Fitting a minibinder to a single-stranded DNA-binding protein

A tryptophan on a strand of the target, the single-stranded DNA-binding protein from Acidobacteriaceae, marked one side of the site addressed by a 79-residue minibinder. All structures and binding effects described here were computed, and none was measured.

Target sequence: MNTVSLTGVIASTPTTATAGNDLTYTSFRLRVHAAYLGDRDDAYTYVDEHTIICVGQLTDMLRILPRDEEINVGGELRTRIHVYRVGEPININLAYPFSEVVADSITWRDLTFKRTAGEDTLIALYRPERQ

Starting binder sequence: KFKFSFEGFSISQLKRAKQYIIIIMRENREEIEEYGSPEEVEKFYKLFQEVKDVKYSDEEKLKKLIKEGFKFLIEMQRQ

In silico complex, binder last:
């Protein structure tokens, strides 16, 4: 099972890019307040940013949401390999793994927008606020 | 392509959904005005007013207008 649920605030302007296989996707950073690390009063609190990948109508829904409010992103944790060339006169390909969340749903307040399987179709569903 | 399901929505949830689309339309006013055609801006404000004015007792119109509000804004993102 590969399921991720993140609640946070949009921390970057969503940007559209093309993957090496010509798939178009949109990415943004989601700033999440991490649970603090430590078991005492001097524990640290982290604010983590995670890369979220959206395709299709989820991208459109994301772009109309208020930037300063919390959203929940549901999806899968995926690893991408970025390959780039380094160095003249020697061309060296470096492979660098990135962890990303590929979104299948976005929840704002108590309203959830999910992608349907197969087609680029978005379904709006209700969720209680306390969930 | 865009489906909006009201399955399982109570009347109180529909009232909240009306409030939600009003918030989102308000937040998108400046983008619509800056990038929309005169016809799109006019359609936006007409739809926005219809959403604000619809009575909670008219549940079918309320559902229709909530869906139209989201659909309009989502489709504007694709232009």
């Amino acid at each position: 099972m590969n399921t991720v649920s993140l609640t946070g605030v949009i921390a970057s302007t969503p940007t559209t890019a093309t993957a090496g296989n010509d798939l178009t996707y949109t990415s943004f950073r989601l700033r999440v307040h991490a649970a603090y690390l430590g078991d005492r009063d001097d524990a640290y609190t982290y604010v983590d940013e995670h890369t979220i990948i959206c395709v299709g109508q989820l991208t459109d829904m994301l772009r109309i949401l208020p930037r300063d409010e919390e959203i929940n992103v549901g999806g899968e944790l995926r690893t991408r390999i970025h390959v780039y060339r380094v160095g003249e006169p020697i061309n060296i390909n470096l492979a660098y793994p990135f962890s990303e969340v590929v979104a299948d749903s976005i929840t704002w307040r108590d309203l959830t927008f999910k992608r349907t399987a197969g087609e680029d179709t978005l379904i709006a569903l209700y969720r209680p606020e306390r969930q | 392509k865009f489906k909006f399901s009201f399955e399982g929505f109570s009347i109180s949830q529909l009232k909240r959904a009306k409030q939600y689309i009003i918030i989102i339309m308000r937040e998108n006013r400046e983008e619509i005005e800056e990038y929309g055609s005169p016809e799109e801006v006019e359609k936006f404000y007409k739809l926005f007013q219809e959403v604000k004015d619809v009575k909670y007792s008219d549940e079918e119109k309320l559902k229709k207008l909530i869906k139209e509000g989201f659909k309009f804004l989502i489709e504007m993102q694709r232009q």

The binder's first helix laid Y20, I23 and I24 against that tryptophan, W108. Its third helix brought F70, L73, I74, Q77 and R78 to a target helix bearing D60, M61 and I64, while its first strand paired with the target strand around L122. Each variant was built on the best design so far, the incumbent, and compared with it.

The first variant combined S5N, F9L, Q13A and E27Y, and scored above the starting design. In the loop after the binder's strand, N5 made a backbone hydrogen bond to target I123 and packed on A124, which serine had only grazed. In the first helix, Y27 kept the glutamate's contact with target P66 and added packing on L65 and a hydrogen bond to the R67 backbone. The smaller L9 and A13 gave up packing on target Y126. The gains plausibly outweighed the losses, though no single mutation could be credited. All four were carried forward in the new incumbent.

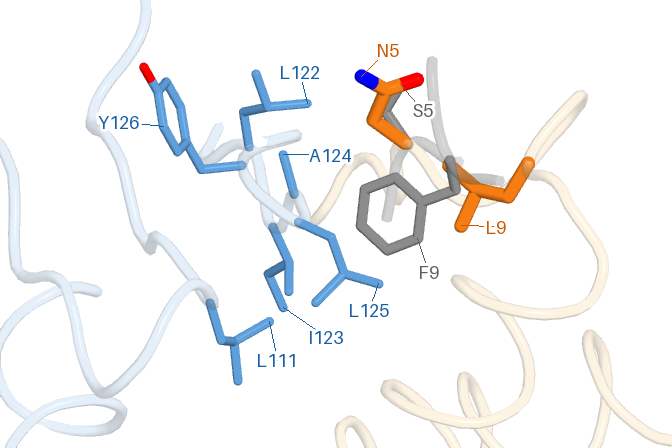
Binder S5N and F9L beside target I123, A124, L125 and Y126, with old side chains gray, new ones orange and target residues blue. Only one of the repeated predictions is pictured each time, with dashes for its possible hydrogen bonds; the text goes by what most predictions agree on, which may be fewer bonds.

With F6V, Y20R, I23S and R78H, the modelled interface deteriorated sharply. No reliable pose emerged, leaving only the old contacts as clues. Binder Y20 had lain across target W108 through L111 and hydrogen-bonded to D110, I23 had packed on W108, and R78 had formed a salt bridge with D60. Stripping nonpolar cover from the tryptophan while weakening that charge pair may have been too much.

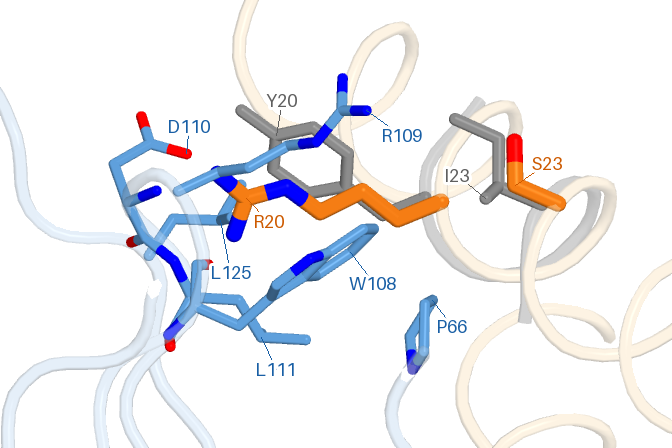
Binder Y20R and I23S laid onto the incumbent's pose near target W108, D110 and L111.

A variant carrying F2Y, Y27E, F70L and R78K scored far below the incumbent. Binder Y2 gained a hydrogen bond to target D60, and K78 preserved the salt bridge there. However, E27 lost the tyrosine's contacts with target L65 and R67, and L70 only brushed I64, where phenylalanine had packed on I64, L111 and F113. The polar contacts apparently could not compensate for the loss of aromatic packing.

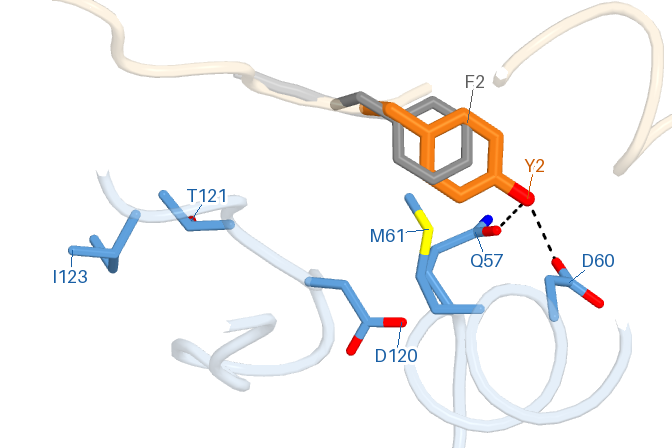
Binder F2Y beside target Q57, D60 and M61.

Combining F6K, Y20F, L73F and R78N also gave a score far below the incumbent's. The binder could not be placed with confidence. Its F20 lacked a hydroxyl to offer target D110, N78 had no charge to pair with D60, and F73 added bulk where leucine had met I64. Any of these, or the new charge at binder position 6, could have contributed.

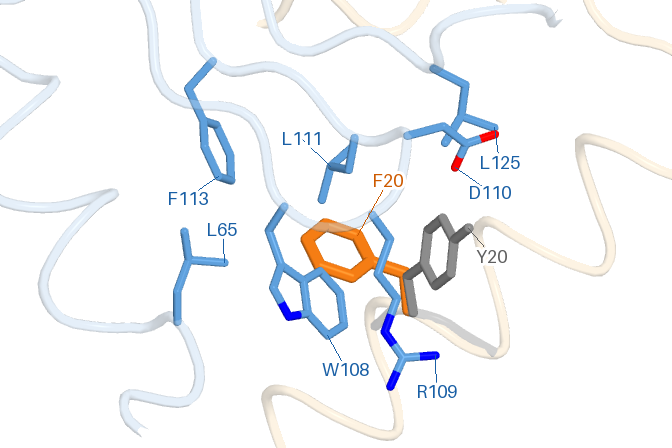
Binder Y20F laid onto the incumbent's pose near target W108, D110 and L111.

F70Y alone scored level with the incumbent, which stayed in place. The binder's tyrosine still packed on target I64 and L111 and exchanged F113 for M61. This hydrophobic patch seemed to accept either ring, with no evident reward for the hydroxyl.

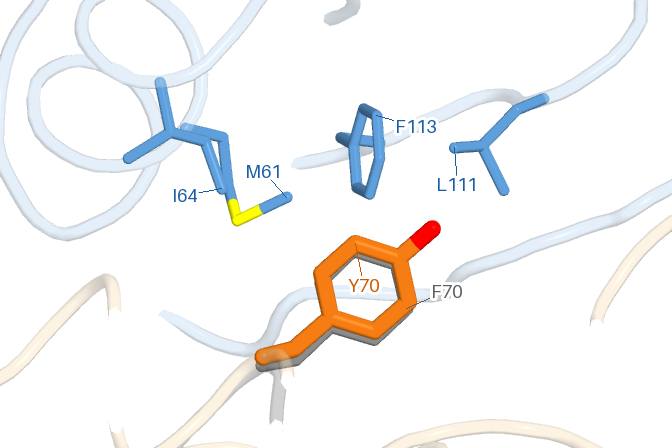
Binder F70Y among target M61, I64, L111 and F113.

The single mutation L73Y made the modelled interface deteriorate severely. Binder L73 had packed on target I64, and the tyrosine variant yielded no dependable pose. A large, rigid ring probably did not fit where the binder's third helix approached the target helix.

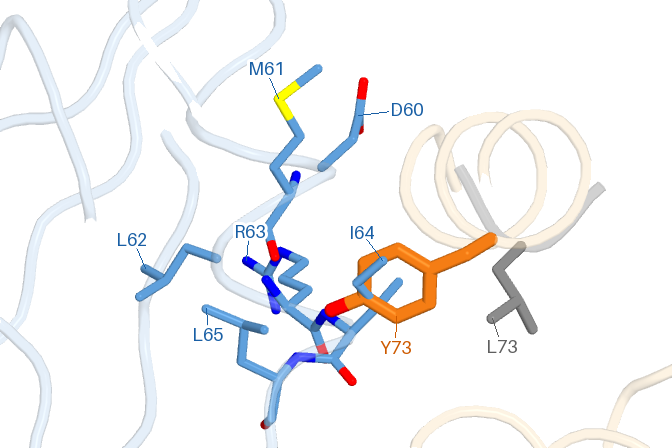
Binder L73Y laid onto the incumbent's pose near target R63, I64 and L65.

K3R, Y20W, N28D and L73F together scored far below the incumbent. The binder adopted a different pose, with W20 against the target helix and F113, and F73 against W108, R109 and L111, so the two positions had roughly traded partners. Binder R3 lost the strand pairing, and D28 lost the asparagine's hydrogen bond to the target I64 backbone, a bond for which aspartate has no side-chain donor. The larger rings found surfaces to cover, but the original arrangement was gone.

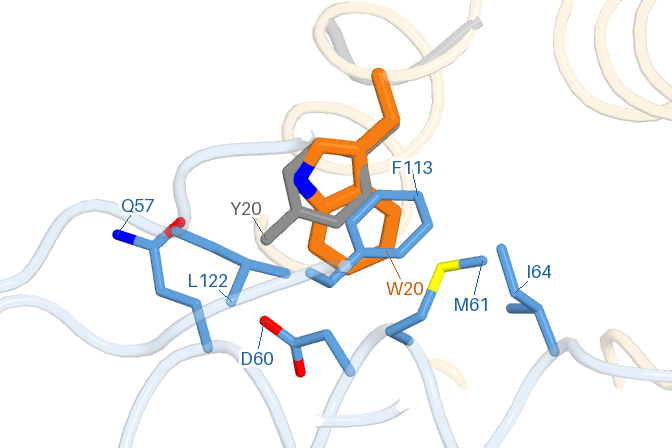
Binder Y20W near target D60, M61, I64 and F113, with the old binder laid onto the new pose.

The modelled interface deteriorated greatly under K1L, A13P, F70K and I74D, and no trustworthy pose remained. Binder F70 had covered a hydrophobic patch and I74 had packed on target D60 and M61. Charges at these positions would be costly to bury, especially an aspartate facing D60. Proline might also have disturbed the binder's first helix.

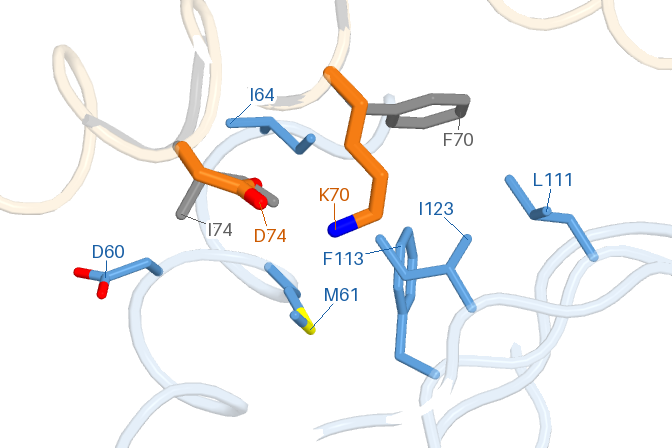
Binder F70K and I74D laid onto the incumbent's pose near target D60, M61, L111 and F113.

On its own, F6E scored below the incumbent. The binder's phenylalanine had made only glancing contact with target I123 and L125, and glutamate made none that persisted. So small a change in contacts did not readily explain the result, although the ring may have supported the binder's own loop.

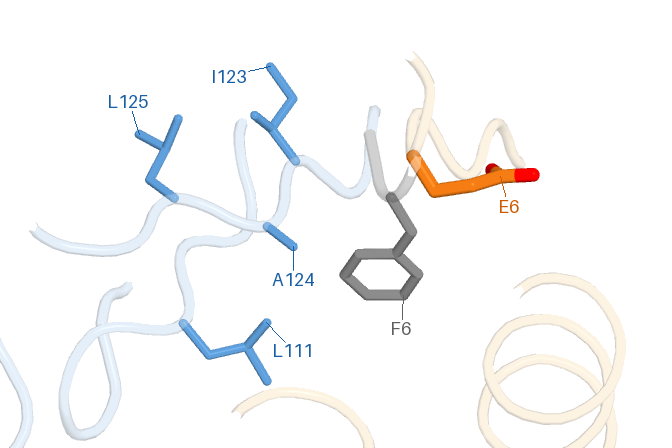
Binder F6E near target I123, A124 and L125.

A variant with K3W, L9A, Y20N and F70Y fell below the incumbent as well. The pose shifted, and binder W3 paired with target L122 and A124, without lysine's salt bridge to D120. Binder A9 contributed little, and Y70 gained a hydrogen bond to target Y126. N20 hydrogen-bonded to target R109 and D110 and still met W108, but no longer covered L111 or L125. Asparagine thus offered polar contacts without the breadth of a ring, one possible reason for the decline.

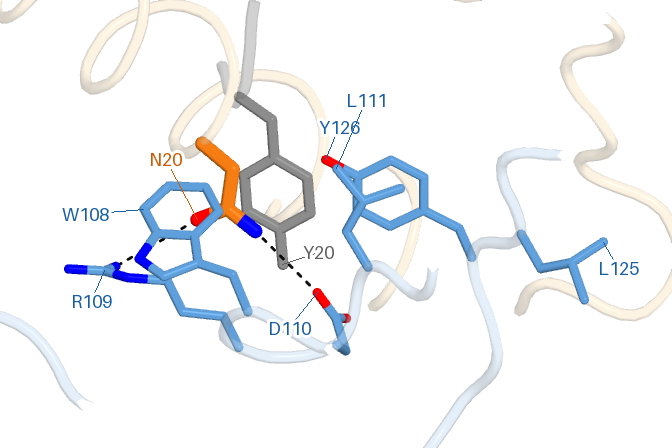
Binder Y20N beside target W108, R109, D110 and L111.

I74R, made alone, scored far below the incumbent. Although arginine might have paired with target D60, the prediction settled on no credible complex. Binder I74 had also packed on target M61, which suggested that this position needed a compact nonpolar side chain more than a complementary charge.

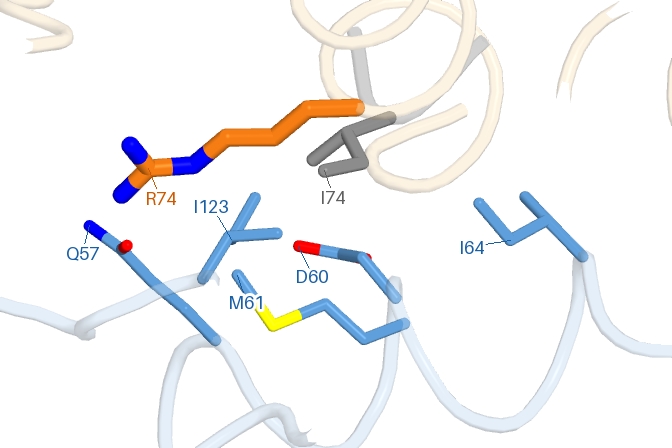
Binder I74R laid onto the incumbent's pose near target D60, M61 and I64.

When L9V, I23L, L73S and R78Q were introduced, the modelled interface deteriorated steeply. Binder V9 still skimmed target L125, L23 still met W108, and S73 still met I64, though with less nonpolar surface to offer. Q78 reduced the salt bridge with target D60 to a hydrogen bond. Elsewhere, binder I24 and N28 lost packing on target L65 and I64. Several weakened contacts around the target helix may have added up.

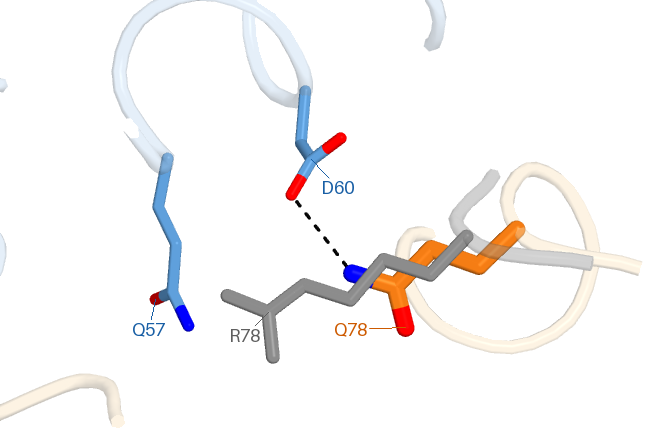
Binder R78Q beside target Q57 and D60.

F6L by itself scored below the incumbent. Like glutamate, the binder's leucine held no lasting contact with the target, so hydrophobic character alone seemed insufficient here. Binder K1 and K3 also lost bonds to target D120 and T121, but the same losses had accompanied F70Y without penalty. The contacts left the preference for phenylalanine largely unexplained.

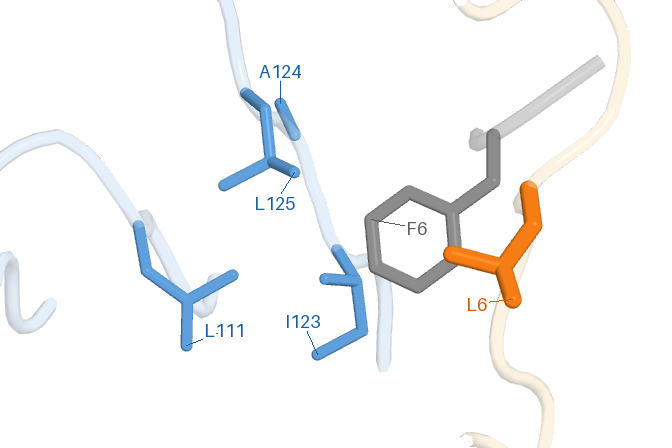
Binder F6L near target I123, A124 and L125.

With L73F as the only mutation, the score dropped far below the incumbent's. As with tyrosine, no convincing pose was found, which pointed to the ring rather than the hydroxyl as the difficulty beside target I64. This mutation could have been enough to account for the decline of both earlier combinations containing it.

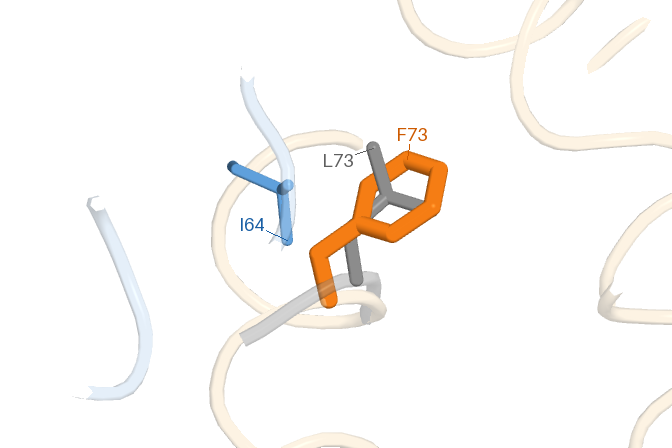
Binder L73F laid onto the incumbent's pose beside target I64.

K3R, F6L, A17E and N28E caused a large deterioration of the modelled interface and left the pose uncertain. F6L had already been unfavorable alone. In addition, binder E17 put a charge where alanine had approached target L125, and E28 could not donate asparagine's hydrogen bond to the I64 backbone. Their separate effects could not be resolved.

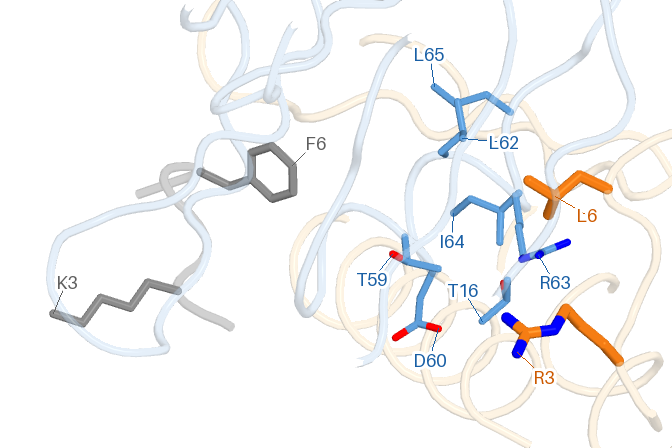
Binder K3R and F6L laid onto the incumbent's pose, with target D60, R63, I64 and L65 drawn.

The modelled interface improved with A17I. Alanine in the binder's first helix had scarcely reached target L125, whereas isoleucine packed on Y126, plausibly filling spare room with nonpolar surface. The strand pairing also shifted, with binder K1 now bonding to the backbone of target D120 and L122 instead of T121, and K3 losing its salt bridge to D120. This variant became the incumbent.

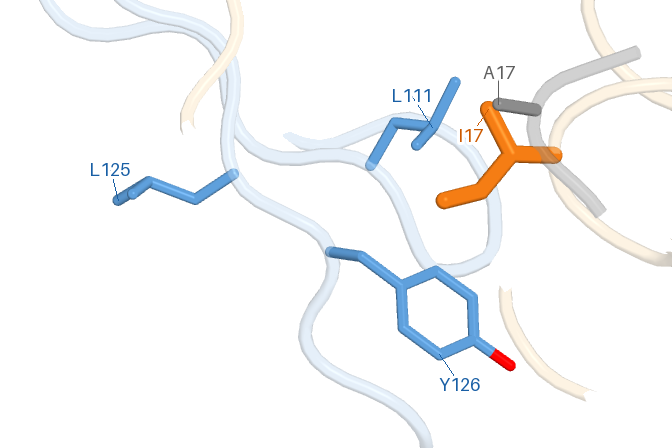
Binder A17I beside target L111, L125 and Y126.

F2L, F4L, A13E and Y20G together scored below the new incumbent. The pose shifted, and binder E13 formed salt bridges with target R127 and R130. Against that, L2 and L4 lost the phenylalanines' packing on target L111, L122 and A124, backbone bonds between the strands disappeared, and G20 retained only a trace of contact with W108 and L111. New peripheral charge pairs apparently did not make up for these losses.

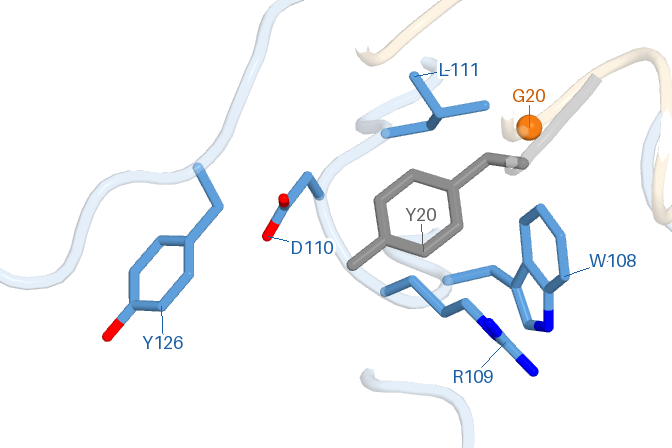
Binder Y20G beside target W108, R109, D110 and L111.

The best design overall was therefore the A17I variant, which also carried S5N, F9L, Q13A and E27Y. It scored far above the starting design, and its interface was predicted with confidence.

Final binder sequence: KFKFNFEGLSISALKRIKQYIIIIMRYNREEIEEYGSPEEVEKFYKLFQEVKDVKYSDEEKLKKLIKEGFKFLIEMQRQ

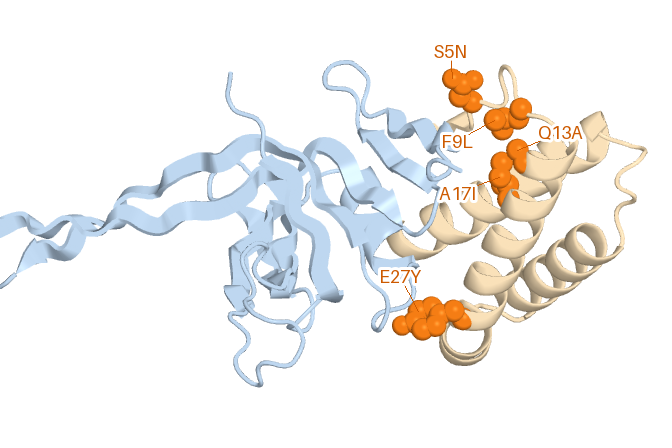
The final complex, with the target pale blue, the binder pale orange and side chains that differ from the start as orange spheres.

For this target, the predictions favored a binder that paired its backbone with the strand from D120 to A124 and covered the neighboring nonpolar surfaces. Against the target helix, they favored leucine at binder position 73, isoleucine at 74, and phenylalanine or tyrosine at 70, reaching across to target L111. Isoleucine at binder position 17 suited target Y126, and phenylalanine was preferred at 6 despite its faint contacts.

Other preferences rested on combined mutations and were less certain. They included binder F2 and F4 along the strand, N5 extending the pairing, Y20 spanning target W108 through L111, and a branched nonpolar residue at binder position 23 beside W108. Binder Y27 on target L65 and P66, N28 as a donor to the I64 backbone, and R78 opposite D60 completed the set. The predictions argued most clearly against an aromatic ring at binder position 73 and arginine at 74, and more tentatively against trading hydrophobic packing for extra polar contacts.